Side-chain changes in a minibinder for an archaeal 3,4-dihydroxy-2-butanone 4-phosphate synthase

The target is 3,4-dihydroxy-2-butanone 4-phosphate synthase from Archaea, with this sequence: MGGLEKAVSALIKGEFVMLHDGKGRENEADMVLLAERITPEKVRQMRKDAGGLICVSMDMIAAKRLKLPFALSVLEAAKNPLAPMGRKKTAYGDMPAFSISINHLSTFTGITDNDRAKTILEFAKLVKRKGGVSEFKGNFRAIGHVFLLVSRGLENRRGHTELSVELAKRAGANPVLVLCEMLSDTGNAATRQEAMYYARKKKLAFLEGKELVRG

The 68-residue minibinder starts as: SKYAGLSMEEKKKVFLKLLEKELAEMEEEMKNEEGYDPNSAEDFEKFKEEVRSMVDNDAFVDKYLAEK

Every structure and outcome here comes from a prediction model, and no binding has been measured.

What does L19Q+E29R+F44T+E67D do to the starting design? Predicted binding is much weaker, so the start remains the parent sequence. Binder Glu29 originally forms a salt bridge with target Lys203, and binder Phe44 rests against target Arg200, while Leu19 and Glu67 only graze the target. The variant has no reliable placement. Putting arginine opposite lysine and shrinking an aromatic side chain could both hurt, but the four changes cannot be separated.

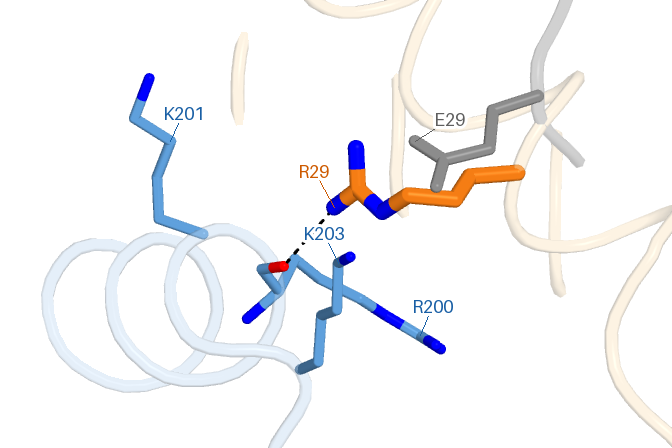
E29R near target Arg200, Lys201 and Lys203, with the old side chain in gray, the new one in orange and target residues in blue. In every panel, a dashed line is a polar contact in that particular model; the text goes by what most predictions agree on, which may be fewer bonds.

How does E50L, in the binder's second helix, compare? It ranks lower and is dropped. Glu50 pairs with target Arg192 and lies against target Gln193. Leucine keeps the Gln193 contact but has no charge to offer the arginine. That loss probably outweighs a new salt bridge between binder Glu22 and target Lys201.

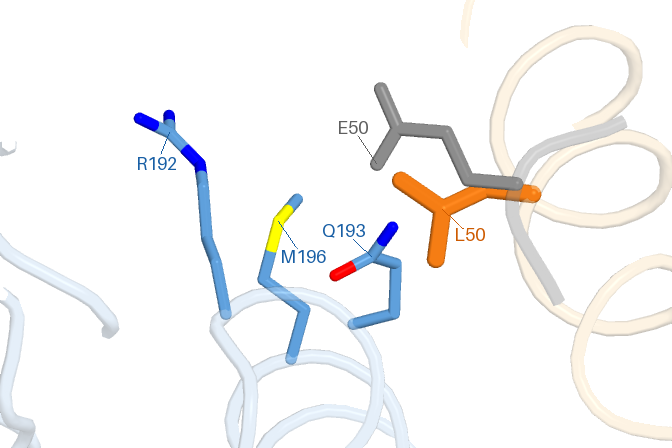
E50L with target Arg192, Gln193 and Met196.

What follows from E22A in the first helix? The modelled interaction gets weaker, and the parent sequence stands. Glu22 both lies against target Tyr197 and hydrogen-bonds to it, whereas alanine hardly reaches it. Binder Met26 and Lys63 gain contacts while Ala59 and Phe60 lose some, and this rearrangement apparently cannot replace the glutamate.

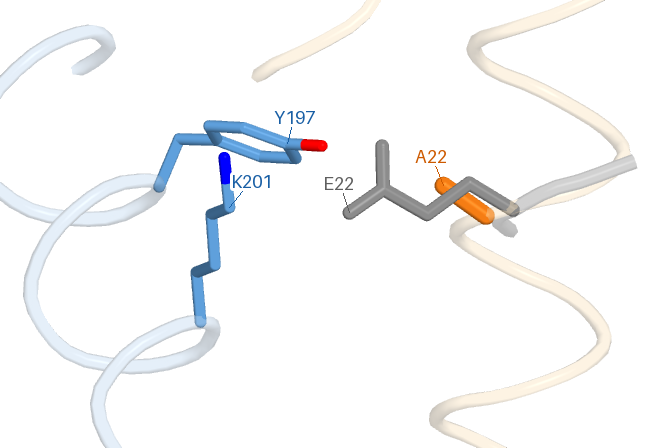
E22A with target Tyr197 and Lys201.

And E22R at the same position? By the model it is far less likely to bind, and it is discarded. No dependable pose emerges. Arginine is long and polar, but it donates hydrogen bonds where glutamate accepts them, and its positive charge may be unwelcome near target Lys201.

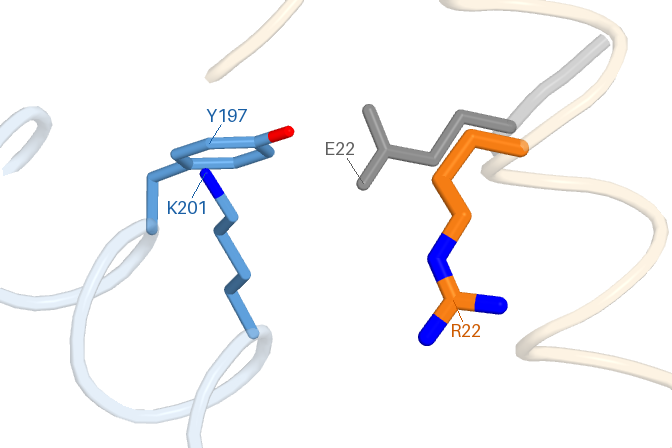
E22R with target Tyr197 and Lys201.

Where does F60L, in the third helix, leave the design? It is inferior by the score and is not kept. Phe60 sits against target Glu194 and Tyr197, and with leucine the model cannot place the binder with confidence. A smaller, branched side chain may fail to cover the surface that the flat ring covers.

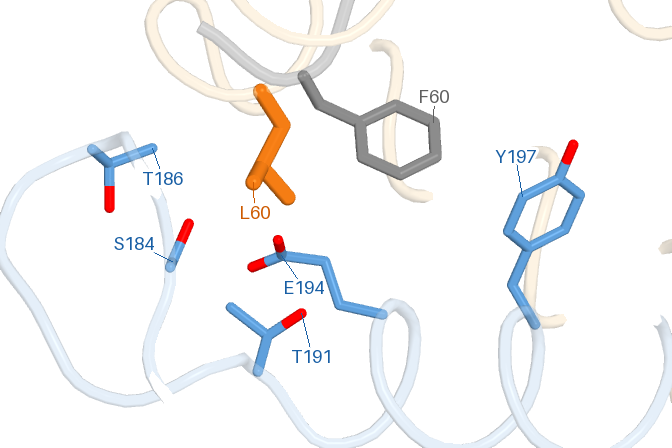
F60L with target Ser184, Thr186, Thr191, Glu194 and Tyr197.

What about A59N, one residue earlier? Predicted binding is weaker, so alanine stays. Ala59 nestles against Asp185 and Thr186 in a target loop, while asparagine keeps only the Thr186 contact. Its polar amide gains no hydrogen bond to the target and seems a poorer fit than a nonpolar group.

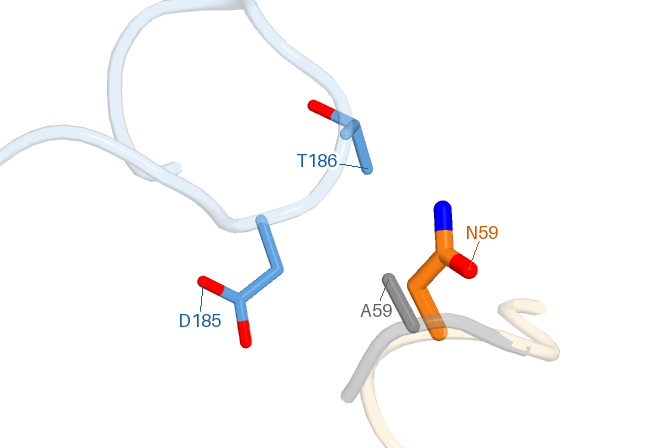
A59N with target Asp185 and Thr186.

How does F60M fare? It ranks far lower and is set aside. The phenylalanine's contacts with target Glu194 and Tyr197 again give way to an uncertain pose. Methionine is hydrophobic and flexible, so together with the leucine result this suggests that the position needs the rigid shape of a ring.

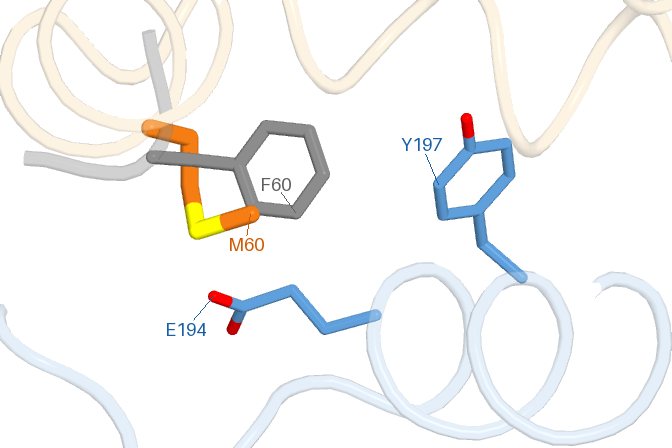
F60M with target Glu194 and Tyr197.

What is the effect of Y64K, further along that helix? The ranking is essentially unchanged, and the parent sequence is retained. Tyr64 touches target Tyr197, while lysine finds no lasting partner. Binder Leu19 and Met26 gain contact with Tyr197 as Glu22 and Phe60 lose their packing against it, and Lys63 replaces Ala59 against target Asp185. These shifts may offset one another, leaving Tyr64 dispensable.

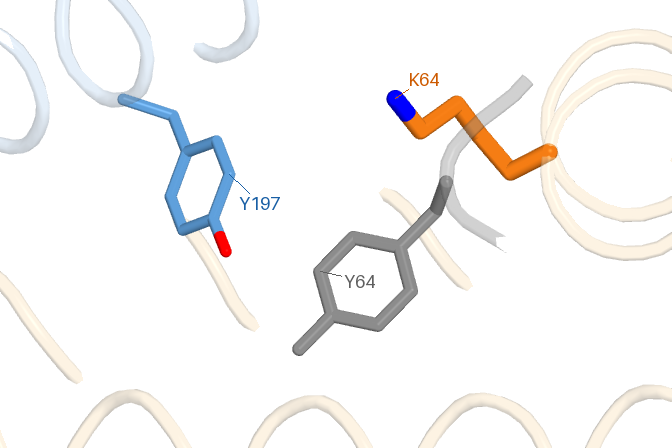
Y64K with target Tyr197.

What happens with V51N in the second helix? The modelled interaction gets much weaker, and valine is kept. Val51 presses against target Tyr197, and the asparagine variant has no trustworthy pose. The two side chains are similar in size, so the likely cost is placing a polar amide where the tyrosine ring meets a hydrophobic surface.

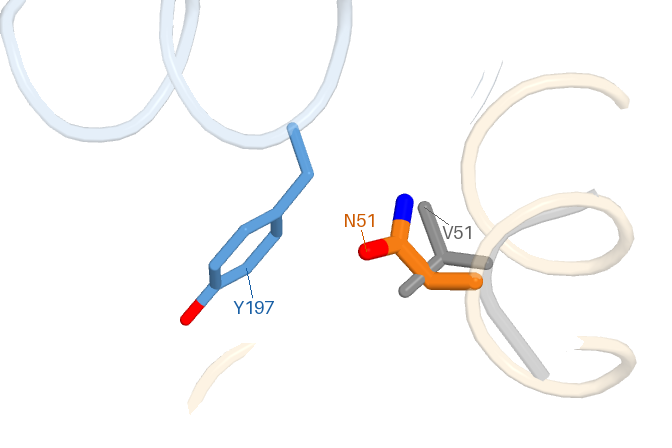
V51N, laid onto the parent sequence's pose, with target Tyr197.

How does the model judge E22L? It is far inferior by the score and goes no further. The binder's position becomes uncertain. Leucine could in principle lie against target Tyr197, but it cannot supply glutamate's hydrogen bond. Alanine, arginine and leucine all lack the carboxylate, which points to that group as the important feature.

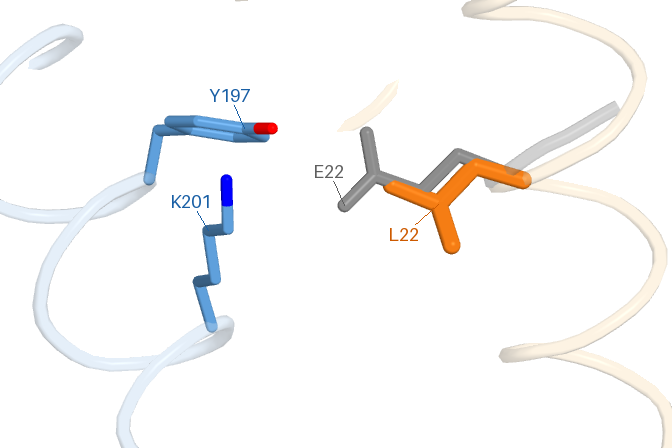
E22L, laid onto the parent sequence's pose, with target Tyr197 and Lys201.

What comes of L19E+F44H+K63R+Y64R? Predicted binding is much weaker, and none of the changes is carried forward. In the parent sequence, Leu19 and Tyr64 border target Tyr197, Phe44 meets target Arg200, and Lys63 brushes target Asp185. The variant cannot be placed reliably. Surrounding the tyrosine with new charges may be costly, though this step isolates no single cause.

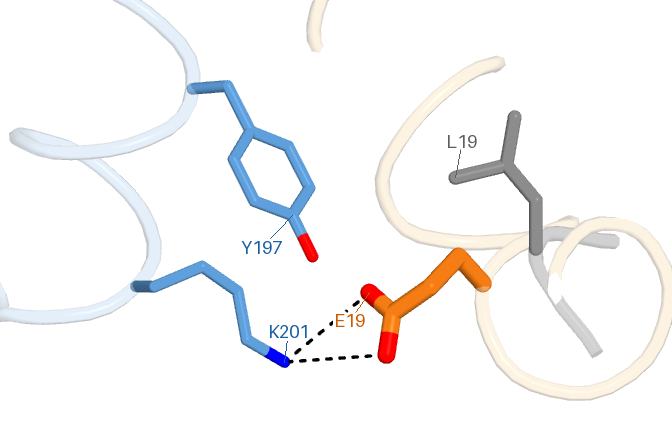
L19E with target Tyr197 and Lys201.

And the combination E22F+F44M+F47I+K63A? It ranks far lower, leaving the parent sequence in place. It removes Glu22's hydrogen bond, the Phe44 ring beside target Arg200, and the Phe47 ring that spans target Met196, Tyr197 and Arg200. No convincing pose remains. All the replacements are nonpolar, so hydrophobicity alone appears insufficient, but the blame cannot be divided among them.

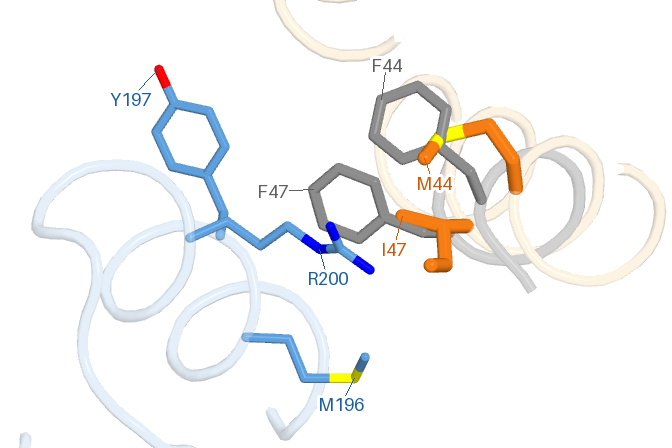
F47I and F44M, laid onto the parent sequence's pose, with target Met196, Tyr197 and Arg200.

What does K63E do by itself? The model finds it much less likely to bind, so lysine stays. Lys63 only brushes target Asp185, yet reversing its charge leaves the pose unresolved. Repulsion between the two carboxylates is a plausible reason, and it suggests that even a light contact can restrict which charge is tolerated.

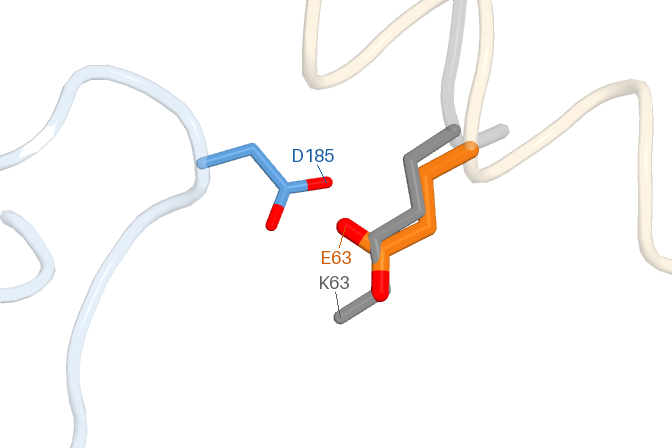
K63E with target Asp185.

Where does E29L rank? Far lower, and it is rejected. Glu29 pairs with target Lys203, and the leucine variant has no secure placement. Like the arginine tried earlier, leucine removes the negative charge, which probably helps position the first helix along this basic stretch of the target.

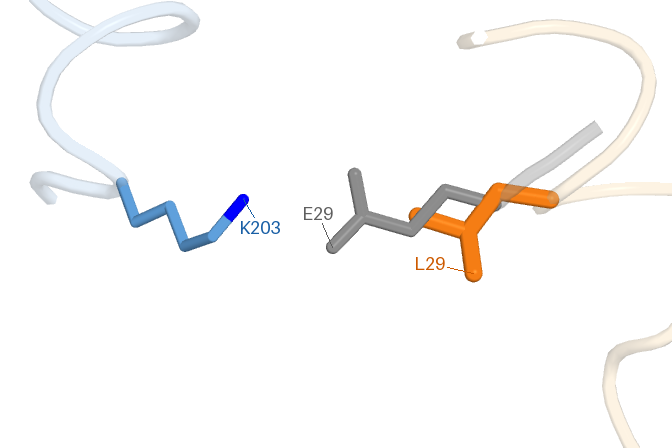
E29L, laid onto the parent sequence's pose, with target Lys203.

What is the result of F47R? The modelled interaction gets much weaker, and phenylalanine remains. Its ring lies across target Met196, Tyr197 and Arg200, whereas arginine yields no dependable pose. The change likely costs a broad nonpolar contact while also bringing a positive charge up to Arg200.

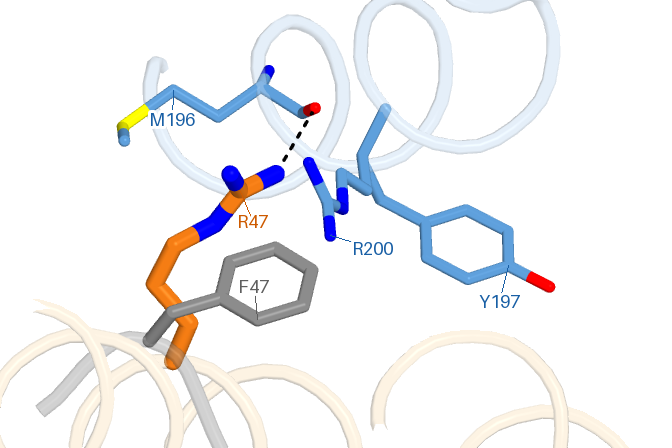
F47R with target Met196, Tyr197 and Arg200.

How does M54L, in the second helix, turn out? Predicted binding is much stronger, and this variant becomes the parent sequence. Met54 touches target Gln193, Glu194 and Tyr197, while leucine holds on to Gln193 and Glu194 only. Elsewhere, binder Glu50 gains a hydrogen bond to Gln193, and binder Lys68 no longer sits close to the like-charged target Lys201. The less flexible leucine may seat the helix better, although the contacts do not fully explain so large a gain.

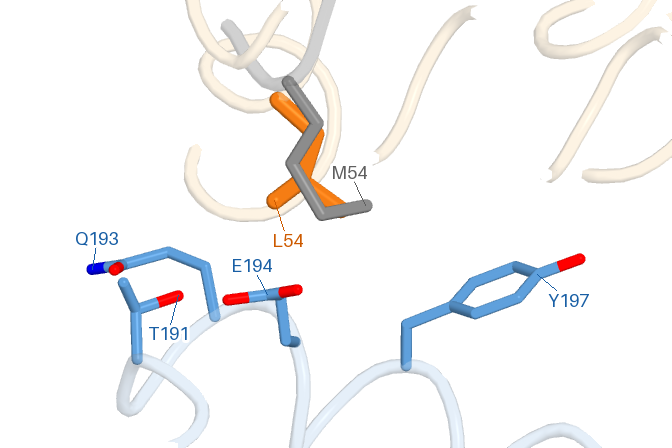
M54L with target Thr191, Gln193, Glu194 and Tyr197.

What does M30E do on that background? It ranks higher and joins M54L in the parent sequence. Met30, in the first helix, only skims target Arg200, whereas glutamate forms a salt bridge with it. Binder Asp43 now also pairs with Arg200, binder Glu33 pairs with target Lys203, and Leu54 reaches target Tyr197. A marginal nonpolar contact seems to have been exchanged for a useful network of opposite charges.

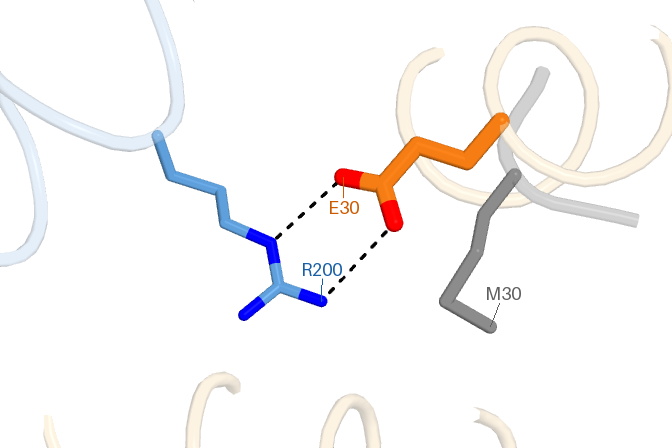
M30E with target Arg200.

What happens when L19F+N32K+S53G+A59V is added? It is superior by the score, and all four changes are kept. Phe19 settles against target Tyr197, which leucine only grazed, and Val59 maintains alanine's contacts with target Asp185 and Thr186. Position 32 still has no steady partner, and position 53 still only skims target Gln193. Binder Lys63 gains a salt bridge to Asp185. Binder Glu50 now lies against Gln193 and trades its earlier hydrogen bond for one involving the backbone, while Phe60 loses target Glu194. The added ring is an appealing explanation, but no change here is tested alone.

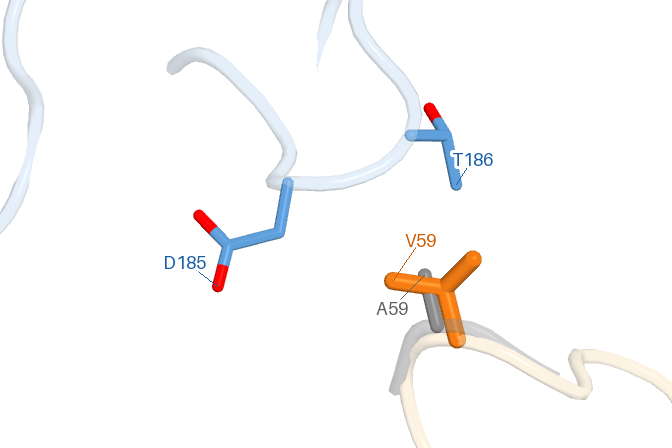
A59V with target Asp185 and Thr186.

The best design therefore carries L19F+M30E+N32K+S53G+M54L+A59V. It ranks far higher than the start and has a confidently predicted interface.

Its sequence is: SKYAGLSMEEKKKVFLKLFEKELAEMEEEEKKEEGYDPNSAEDFEKFKEEVRGLVDNDVFVDKYLAEK

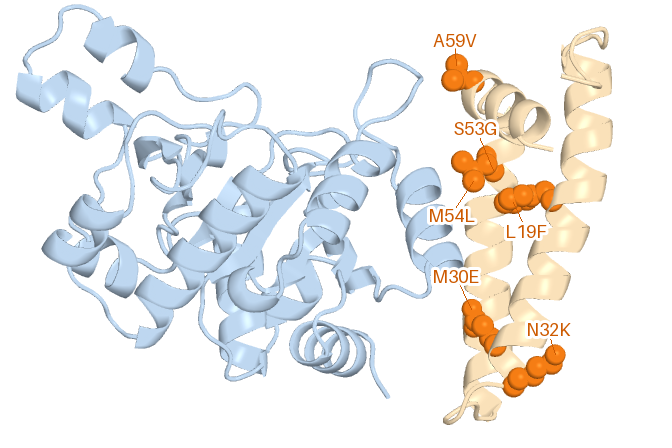
The final complex, with the target in pale blue, the binder in pale orange and side chains that differ from the start as orange spheres.

The predictions favor a binder that encloses target Tyr197 in closely fitting nonpolar side chains: aromatic rings at binder positions 47 and 60, valine at 51 and leucine at 54. Phe19 adds to this cluster and Phe44 covers target Arg200, though neither is tested alone. Glutamate at 22 supplies the hydrogen bond to the tyrosine, and a compact nonpolar residue at 59 suits the target's Asp185 and Thr186 loop.

Around that core, the model favors complementary charges. Binder Glu50 meets target Arg192, Glu30 and Asp43 meet Arg200, Glu22 meets Lys201, and Lys63 meets Asp185. Target Lys203 has an acidic partner too, Glu29 at the start and Glu33 in the final design. By these predictions, the things to avoid are removing the acids at 22, 29 or 50, placing an acid at 63, putting polar or charged groups at 47, 51 or 59, and exchanging the ring at 60 for leucine or methionine.